# Binder design notes: Head-to-tail stopper

Target, Head-to-tail stopper: MERIDVWRGEAETDADGNTVQGPLTLITSFDGLVAPASTPETVSEESSGVTFDHTIYIRSAEPTGILDTDLIGVRGRRVPVDGVVCEWRKHDGTHVGDVVNVKLKEG

Starting binder: QRHQRLSSSEQLRQLLRALRGLYREARQKYREYKKNGASPEAIQEAIDEFKQFWEFIEDFAEDMPPEDRRRLRRRFLRYLRKVQ

Predicted complex (target, then binder):
Amino acid sequence: MERIDVWRGEAETDADGNTVQGPLTLITSFDGLVAPASTPETVSEESSGVTFDHTIYIRSAEPTGILDTDLIGVRGRRVPVDGVVCEWRKHDGTHVGDVVNVKLKEG
Amino acid sequence: QRHQRLSSSEQLRQLLRALRGLYREARQKYREYKKNGASPEAIQEAIDEFKQFWEFIEDFAEDMPPEDRRRLRRRFLRYLRKVQ
Repeated sequence: MERIDVWRGEAETDADGNTVQGPLTLITSFDGLVAPASTPETVSEESSGVTFDHTIYIRSAEPTGILDTDLIGVRGRRVPVDGVVCEWRKHDGTHVGDVVNVKLKEG
Repeated sequence: QRHQRLSSSEQLRQLLRALRGLYREARQKYREYKKNGASPEAIQEAIDEFKQFWEFIEDFAEDMPPEDRRRLRRRFLRYLRKVQ
């Protein structure tokens, strides 16, 4: 189990009308299981670092509220959610947890 | 915000992939500890961590069809033997 932090920035408009991300704030934290989603055989080892898909399983009776635009603090890094958050429910509709994919650079 | 729901077969595949990745990490940790002359207690801890991961994943599989749960459990037991 590892500490999972959720960081969020609100969209802001600069003086030129461009949309930019505002300051990140820590919204909440969870304990999660971080599992590698792929093997290193498919990733080059000659680069100064390698990026692996990781899947984070967060058990929660309530939806975590993690957005696919959030950044995830994990293993000393802050990385964007990869794709969409996957919701897991029982047949009776009871929430089991959310599953969040990230790409982590190991090096 | 939209959340994605996976089909039963996608859920099974995702959990099998997670179990394989966790097994490879546990095996690598076990091998490193043995190579470095770690105590028997430290080596056993690496195995116990893998067992704890199974208990976590099993909660996600609780409501899966019995045959799918059985496949996951059989795979876990095979990996547990191979870690050591």

Nothing described here was made or tested in a lab; the structures and the binding effects alike are computed predictions.

## Helix 1 beside Pro36

The first candidate carried one swap on the baseline, at this point the starting design: p.Gly21Thr. Gly21, in the binder's helix 1, only brushed the target's Pro36. Next to the baseline, the p.Gly21Thr variant was predicted to bind the target far worse. The swap was dropped, since the baseline changes only when a candidate beats it. Thr21 made fuller contact with Pro36, while the binder's Leu15 let go of the target's Tyr57. The added contact doesn't explain so large a drop; the extra bulk may simply be unwelcome here.

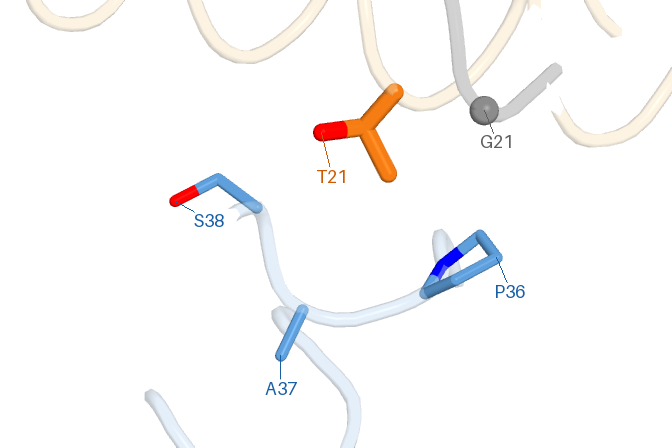
Close-up of p.Gly21Thr with the target's Pro36, Ala37 and Ser38; the old side chain is gray, the new one orange and the target blue. Throughout, dashed lines are the polar contacts of just the one model drawn; the text follows the consensus of the predictions, so the two can differ.

## Strand 1 and the face of helix 1

The next candidate combined p.Gln1Ser + p.Gln4Arg + p.Gln11Arg + p.Arg24Gln. In the baseline, Gln1 touched the target's Leu67, and Gln11 lay against its Trp88. Gln4, in strand 1, paired backbone to backbone with Val85 and Glu87 and touched Val84 and Cys86. Arg24 hydrogen-bonded to Thr39. The binder bearing these four swaps was predicted to stick to the target better than the baseline, so all four were carried forward. Ser1 hydrogen-bonded to the target's Asp68, Arg4 kept the strand pairing, and Arg11 added a side-chain hydrogen bond to the backbone of Arg89. Gln24 had no lasting contact. The new polar contacts may have helped, but the four effects can't be separated.

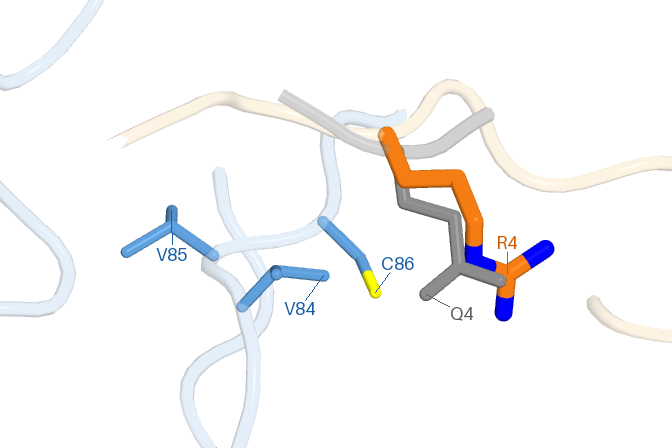
Close-up of p.Gln4Arg beside the target's Val84, Val85 and Cys86.

## The end of helix 2 and the loop after it

The following candidate carried p.Asp59Gln + p.Asp63Tyr. The binder's Asp59 formed a salt bridge with the target's Arg59, and Asp63 hydrogen-bonded to Trp88 and rested on Lys90. Computed p.Asp59Gln + p.Asp63Tyr vs. the baseline; outcome strongly negative for predicted binding. The baseline stood. Gln59 still touched Arg59 but without the salt bridge, and Tyr63 lay against Lys90 and Val96. Losing two negative charges near the target's Arg59 and Lys90 is a plausible cause, though the swaps weren't tried separately.

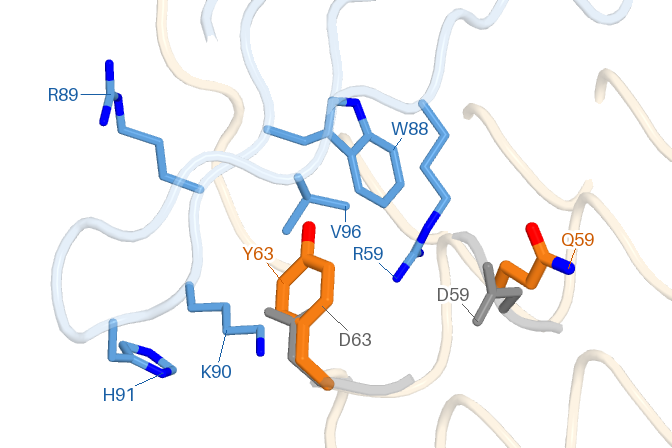
Close-up of p.Asp59Gln and p.Asp63Tyr with the target's Arg59, Trp88, Arg89, Lys90, His91 and Val96.

Another candidate joined p.Arg2Gln + p.Arg11Glu + p.Phe56Met + p.Phe60Leu. Arg2 touched the target's Val84, and Arg11 held Trp88 and the backbone of Arg89. Phe56 covered Met1, Leu33, Tyr57 and Arg59, while Phe60 covered Tyr57, Arg59, Trp88, Val96 and Gly97. Next to the baseline, this variant was predicted to bind the target worse, and it was set aside. The whole binder settled differently on the target. Met56 now met Arg59, Trp88, Val96 and Gly97, Leu60 met Trp88, Arg89 and Val96, and Glu11 had no lasting contact. Arg4 also lost its backbone pairing with Val85 and Glu87, which probably contributed to the drop, but no single swap can be blamed.

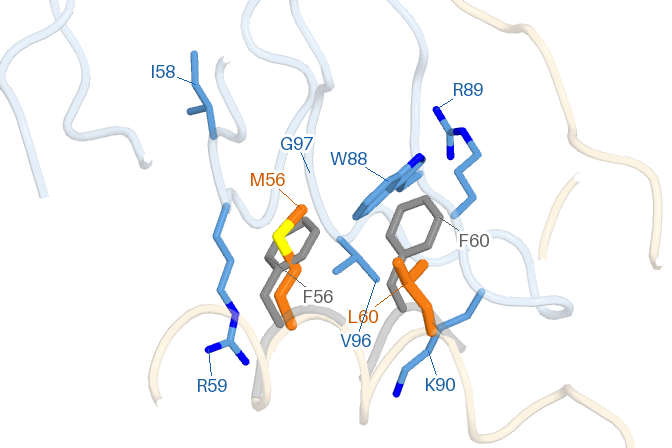
Close-up of p.Phe56Met and p.Phe60Leu, the old binder laid onto the new pose, with the target's Ile58, Arg59, Trp88, Arg89, Lys90, Val96 and Gly97.

## Both helices around Leu33

This candidate combined p.Arg11Met + p.Leu22Pro + p.Phe53His + p.Ile57Thr. Arg11 held the target's Trp88 and the backbone of Arg89. Leu22 touched Leu33 and Ala35, and both Phe53 and Ile57 rested on Leu33. The binder bearing these swaps was predicted to stick to the target worse than the baseline, which stayed as it was. Met11 reached Tyr57, Trp88 and Val99, and His53 kept Leu33, but Pro22 and Thr57 had no lasting contact. Proline usually suits the middle of a helix poorly, so Pro22 is one suspect among four swaps.

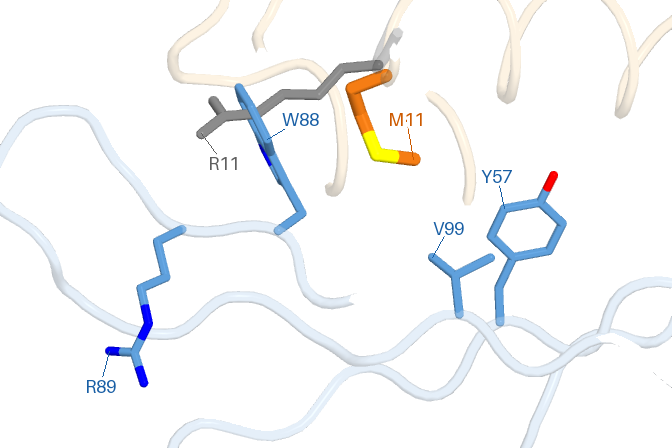
Close-up of p.Arg11Met with the target's Tyr57, Trp88, Arg89 and Val99.

## Arg5 in the strand and Ala18 against Tyr57

Next came p.Arg5Lys + p.Ala18Val. Arg5 lay along the target's Glu87 and Arg89 and hydrogen-bonded to the backbone of Lys90; Ala18 sat against Tyr57. Computed p.Arg5Lys + p.Ala18Val vs. the baseline; outcome strongly negative for predicted binding. Neither swap was kept. Lys5 had only a fleeting touch of Glu87, while Val18 met Ala35 as well as Tyr57. Leu6 lost its backbone pairing with the target's Glu87. This pair alone can't show which swap did the damage.

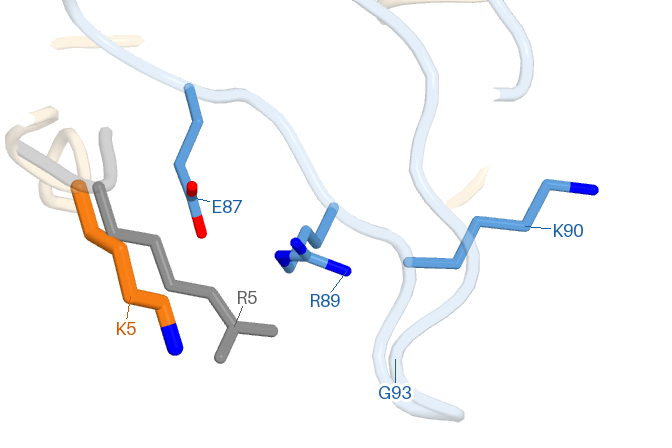
Close-up of p.Arg5Lys with the target's Glu87, Arg89, Lys90 and Gly93.

The next candidate carried p.Ala18Tyr + p.Glu62Val. Ala18 again started against the target's Tyr57, and Glu62, in the loop after helix 2, came only lightly near Lys90. Next to the baseline, the p.Ala18Tyr + p.Glu62Val variant was predicted to bind the target far worse, and the baseline held. Tyr18 still touched only Tyr57, despite its size, and Val62 rested on Lys90. The strand pairing of Leu6 was lost here too. A large ring in place of alanine may crowd the interface, but Val62 also gave up a negative charge near Lys90.

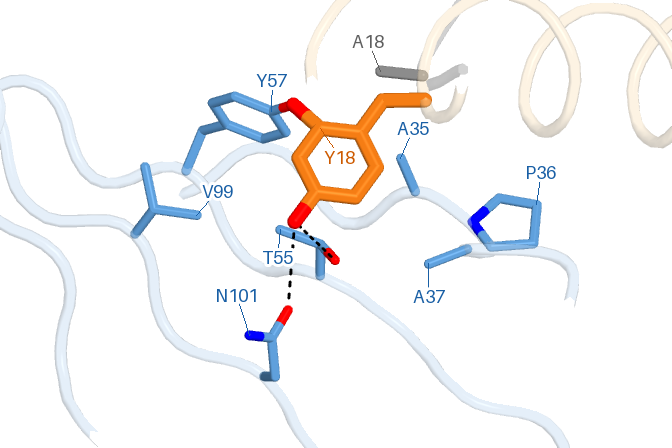
Close-up of p.Ala18Tyr with the target's Ala35, Pro36, Ala37, Thr55, Tyr57, Val99 and Asn101.

A single swap at the same place followed, p.Ala18Glu, starting from the same contact with Tyr57. The binder bearing p.Ala18Glu was predicted to stick to the target far worse than the baseline, and the alanine stayed. Glu18 touched Ser38 and Tyr57, yet Leu6 lost its pairing with Glu87. With nothing else changed, the drop belongs to this swap; a longer, charged side chain is probably a poor replacement for a small, nonpolar one against Tyr57.

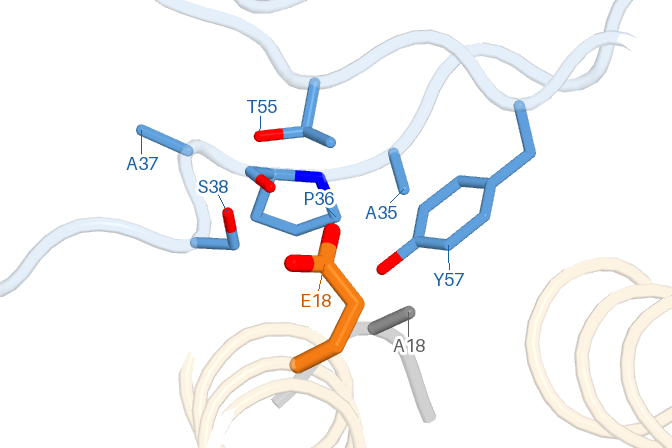
Close-up of p.Ala18Glu with the target's Ala35, Pro36, Ala37, Ser38, Thr55 and Tyr57.

## Strand 1 and Phe56

This candidate joined p.Arg2Glu + p.Phe56Leu. Arg2 touched the target's Val84, and Phe56 covered Met1, Leu33, Tyr57 and Arg59. Computed p.Arg2Glu + p.Phe56Leu vs. the baseline; outcome negative for predicted binding. Both were dropped. Leu56 kept Met1 and Leu33 but not Tyr57 or Arg59, the salt bridge from the binder's Asp59 to the target's Arg59 disappeared, and Glu2 made only passing contact with Val84 and Val85. Leucine's smaller, nonaromatic side chain probably covers less, though Glu2 may share the blame.

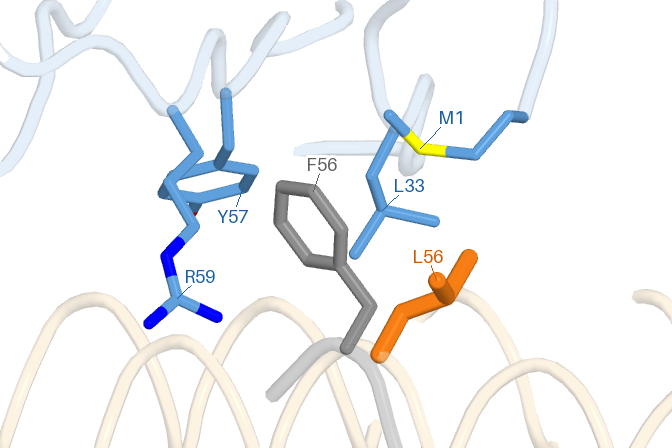
Close-up of p.Phe56Leu with the target's Met1, Leu33, Tyr57 and Arg59.

The next swap was p.His3Arg, alone. The side chain of His3, in strand 1, hydrogen-bonded to the backbone of the target's Ile66 and touched Val85. Next to the baseline, the p.His3Arg variant was predicted to bind the target better, so Arg3 joined the baseline. It formed salt bridges with Glu87 and Asp98. A positive charge facing two acids is a likely reason for the gain.

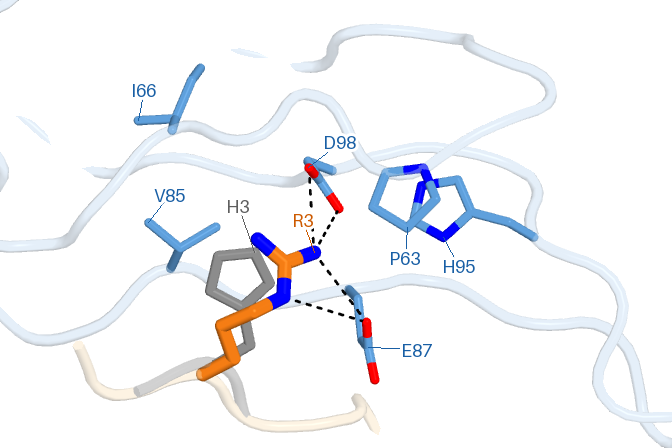
Close-up of p.His3Arg with the target's Pro63, Ile66, Val85, Glu87, His95 and Asp98.

## Ala18 and Glu62

On the updated baseline came p.Ala18Val + p.Glu62Tyr. Ala18 sat against the target's Tyr57, and Glu62 now formed a salt bridge with Arg59. The binder bearing these two swaps was predicted to stick to the target far worse than the baseline, which was left alone. Val18 touched Ala35 and Tyr57, and Tyr62 rested on Lys90 without a salt bridge. The missing charge pair is one likely cost; the added bulk at position 18 may be another.

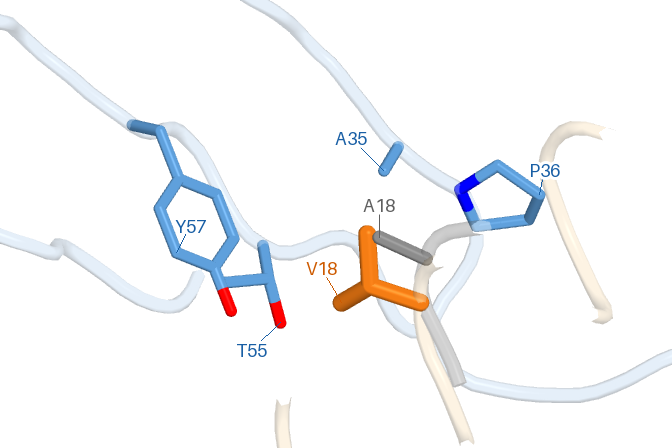
Close-up of p.Ala18Val with the target's Ala35, Pro36, Thr55 and Tyr57.

## The strand beside Val84 to Lys90

Here the swap was p.Arg5Ala. Arg5 lay along the target's Glu87 and Arg89, with a side-chain hydrogen bond to the backbone of Lys90. Computed p.Arg5Ala vs. the baseline; outcome about flat for predicted binding. With no clear gain, Arg5 was retained. Ala5 only grazed Glu87 and Arg89, so the arginine's contacts seem to contribute little. That makes Val18 the likelier culprit in the earlier p.Arg5Lys + p.Ala18Val pair, although Lys5 was never tried alone.

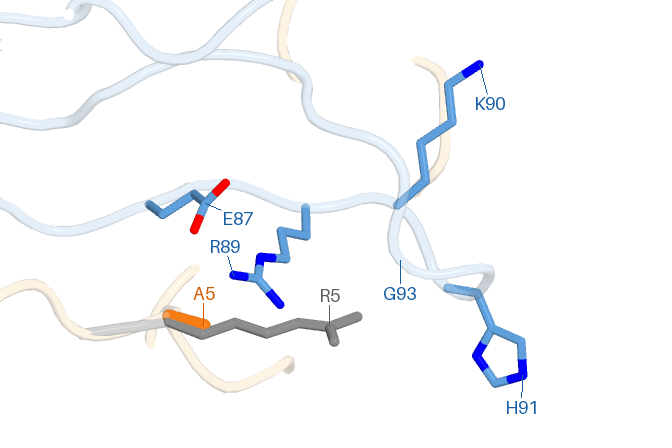
Close-up of p.Arg5Ala with the target's Glu87, Arg89, Lys90, His91 and Gly93.

One position earlier, p.Arg4Glu was tried on its own. Arg4 paired backbone to backbone with the target's Val85 and Glu87. Next to the baseline, the p.Arg4Glu variant was predicted to bind the target worse, and Arg4 remained. Glu4 kept that pairing and even touched Val84, so the strand itself held. A negative charge in the neighborhood of the target's Glu87 is a plausible reason for the loss.

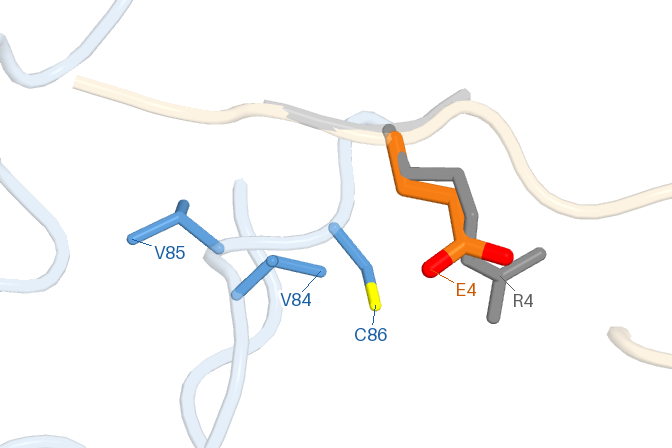
Close-up of p.Arg4Glu with the target's Val84, Val85 and Cys86.

## The two helices across Leu33, Tyr57 and Trp88

This candidate combined p.Arg11Gln + p.Leu22Gly + p.Phe56Met + p.Phe60Leu. Arg11 held the target's Trp88 and the backbone of Arg89, Leu22 touched Leu33 and Ala35, and Phe56 covered Met1, Leu33, Tyr57 and Arg59. Phe60 spread over Tyr57, Arg59, Trp88, Val96, Gly97 and Val99. The binder bearing these swaps was predicted to stick to the target worse than the baseline, and none was kept. Gln11 preserved both of the arginine's contacts, but Gly22 only skimmed Pro36, Met56 kept just Met1 and Leu33, and Leu60 just Tyr57. Losing two broad aromatic rings probably mattered, though the swaps came as a group.

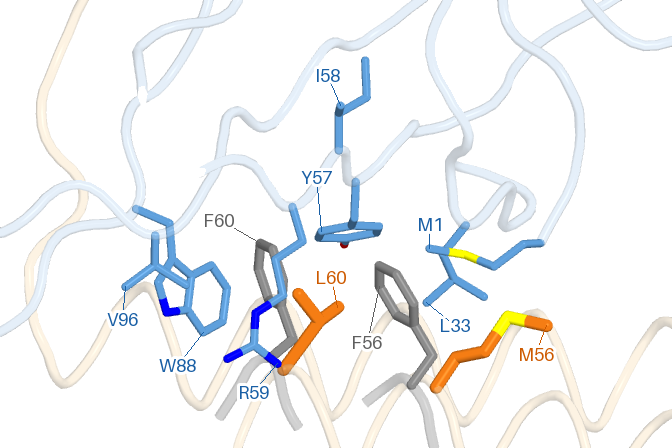
Close-up of p.Phe56Met and p.Phe60Leu with the target's Met1, Leu33, Tyr57, Ile58, Arg59, Trp88 and Val96.

## Charged positions at both ends of the interface

Next was p.Arg3Leu + p.Arg4Gln + p.Asp59Glu + p.Glu62Asp. Arg3 bridged the target's Glu87 and Asp98, Arg4 paired with Val85 and Glu87, and the binder's Asp59 and Glu62 both formed salt bridges with Arg59. Computed four-swap variant vs. the baseline; outcome strongly negative for predicted binding. The baseline was unchanged. Leu3 lay against Val85 and Glu87, and Gln4 kept the backbone pairing. Glu59 held its salt bridge, while Asp62 moved its own to Lys90. Leucine can't form salt bridges with Glu87 and Asp98, which probably accounts for part of the drop.

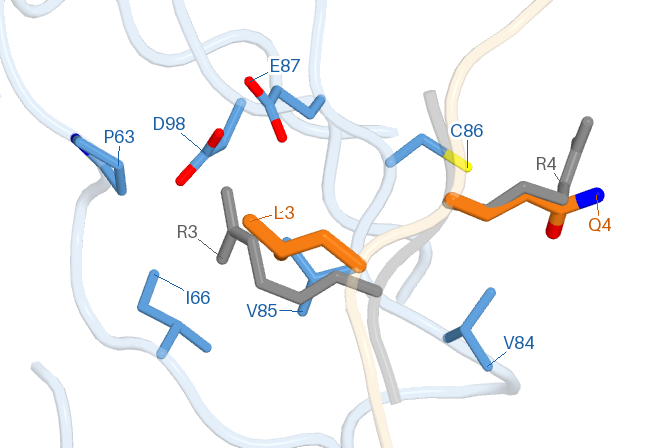
Close-up of p.Arg3Leu and p.Arg4Gln with the target's Pro63, Ile66, Val84, Val85, Cys86, Glu87 and Asp98.

## Phe56 on its own

The swap p.Phe56Leu now came without a partner, again replacing a ring that covered the target's Met1, Leu33, Tyr57 and Arg59. Next to the baseline, the p.Phe56Leu variant was predicted to bind the target worse, so Phe56 stayed. Leu56 held only Met1 and Leu33, and the neighboring Phe60 lost Gly97 and Val99. This isolates the cost of the swap, and the smaller side chain's shorter reach is a likely reason.

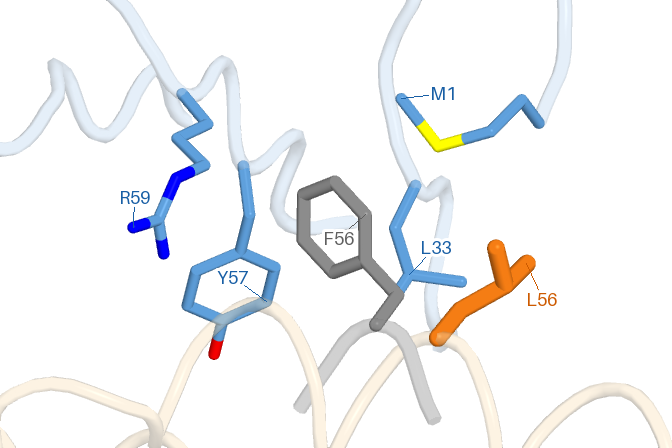
Close-up of p.Phe56Leu with the target's Met1, Leu33, Tyr57 and Arg59.

## Ala18 and Asp59

This candidate carried p.Ala18Arg + p.Asp59Ile. Ala18 touched the target's Tyr57, and the binder's Asp59 held Arg59 through a salt bridge and a backbone hydrogen bond. The binder bearing both swaps was predicted to stick to the target far worse than the baseline, and both were rejected. Arg18 gained a salt bridge with Asp53 and hydrogen bonds to Thr55 and to the backbones of Ala35 and Pro36. Ile59 merely rested on Arg59. The contacts at position 18 don't explain the result; the lost charge at position 59 may be part of it.

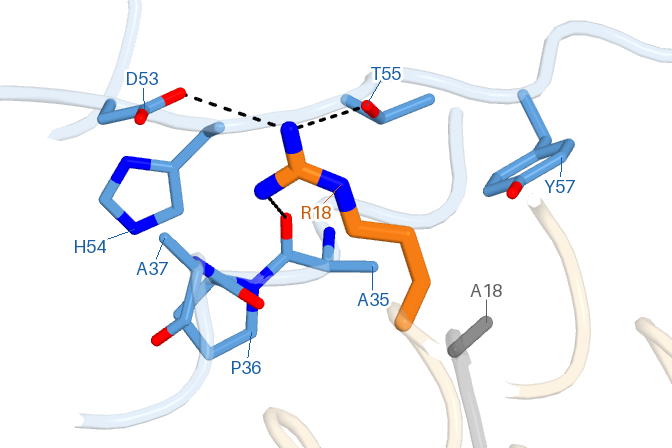
Close-up of p.Ala18Arg with the target's Ala35, Pro36, Ala37, Asp53, His54, Thr55 and Tyr57.

## Strand 1 and helix 1 together

The next combination was p.Arg3His + p.Arg4Gln + p.Arg11Gln + p.Leu22Glu. Arg3 bridged the target's Glu87 and Asp98, Arg4 paired with Val85 and Glu87, Arg11 held Trp88 and the backbone of Arg89, and Leu22 touched Leu33 and Ala35. Computed four-swap variant vs. the baseline; outcome strongly negative for predicted binding. All four were discarded. His3 touched only Val85, Gln4 kept its pairing, Gln11 kept Trp88 alone, and Glu22 kept Ala35 alone. The loss of Arg3's salt bridges fits the drop, but the other swaps may also have contributed.

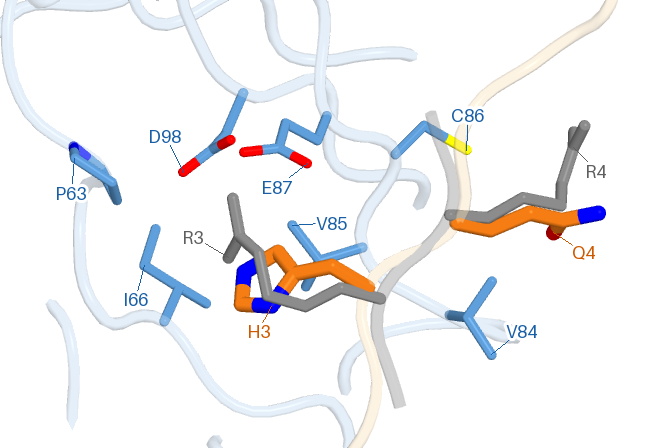
Close-up of p.Arg3His and p.Arg4Gln with the target's Pro63, Ile66, Val84, Val85, Cys86, Glu87 and Asp98.

## Leu22 and Phe53 near Leu33

Here p.Leu22Asn + p.Phe53Gln replaced two nonpolar side chains. Leu22 touched the target's Leu33 and Ala35, and Phe53 rested on Leu33. Next to the baseline, the p.Leu22Asn + p.Phe53Gln variant was predicted to bind the target better, and both swaps were adopted. The side chain of Asn22 hydrogen-bonded to the backbone of Val34, Gln53 stayed on Leu33, and the binder's Glu25 gained a salt bridge with Arg75. Asparagine can make a hydrogen bond that leucine can't, a plausible contribution, though the two swaps weren't separated.

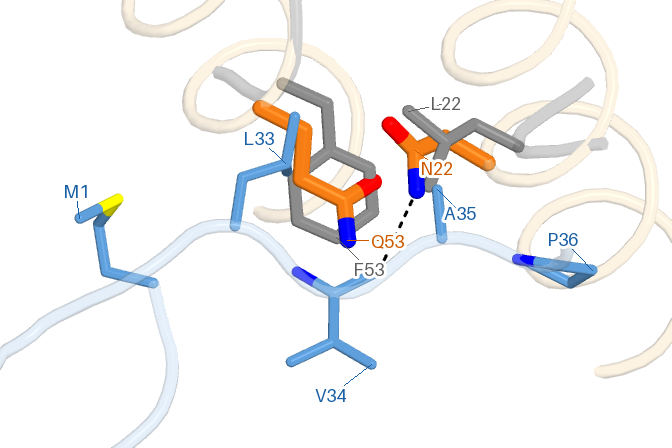
Close-up of p.Leu22Asn and p.Phe53Gln with the target's Met1, Leu33, Val34, Ala35 and Pro36.

## The resulting design

That candidate is the overall best, predicted to bind far better than the starting design. It carries p.Gln1Ser + p.His3Arg + p.Gln4Arg + p.Gln11Arg + p.Leu22Asn + p.Arg24Gln + p.Phe53Gln.

Final binder: SRRRRLSSSERLRQLLRALRGNYQEARQKYREYKKNGASPEAIQEAIDEFKQQWEFIEDFAEDMPPEDRRRLRRRFLRYLRKVQ

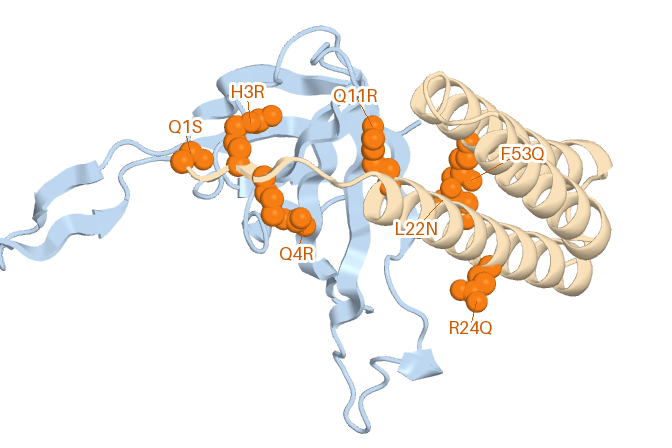
The whole final complex, with the target pale blue, the binder pale orange and the side chains that differ from the start shown as orange spheres.

## What this target wants from a binder

The predictions favor a strand that pairs with the target's Val85 and Glu87 and carries positive charge. Arginine at position 3, facing Glu87 and Asp98, has the clearest support. At position 4, glutamate was unfavorable even with the pairing intact, while glutamine appeared only in losing groups. Position 5 looks tolerant, at least of alanine.

On helix 1, the predictions favor keeping Ala18 small against Tyr57: glutamate alone was very costly, and valine, tyrosine and arginine all fell in losing pairs. Threonine at Gly21 is also best avoided. Position 22 seems to accept asparagine near Val34, whereas proline, glycine and glutamate appeared only in losing groups. Arg11 came in with a winning group, but its own share is unknown.

On helix 2, a broad aromatic ring is favored at position 56, where leucine alone was worse. Phe60 probably plays a similar part over Trp88 and Val96, though it was never tested alone. Glutamine at position 53 is acceptable alongside Asn22. Keeping the acids at 59, 62 and 63, near the target's Arg59 and Lys90, is the cautious choice; every change there came with others and lost, so their individual worth remains uncertain.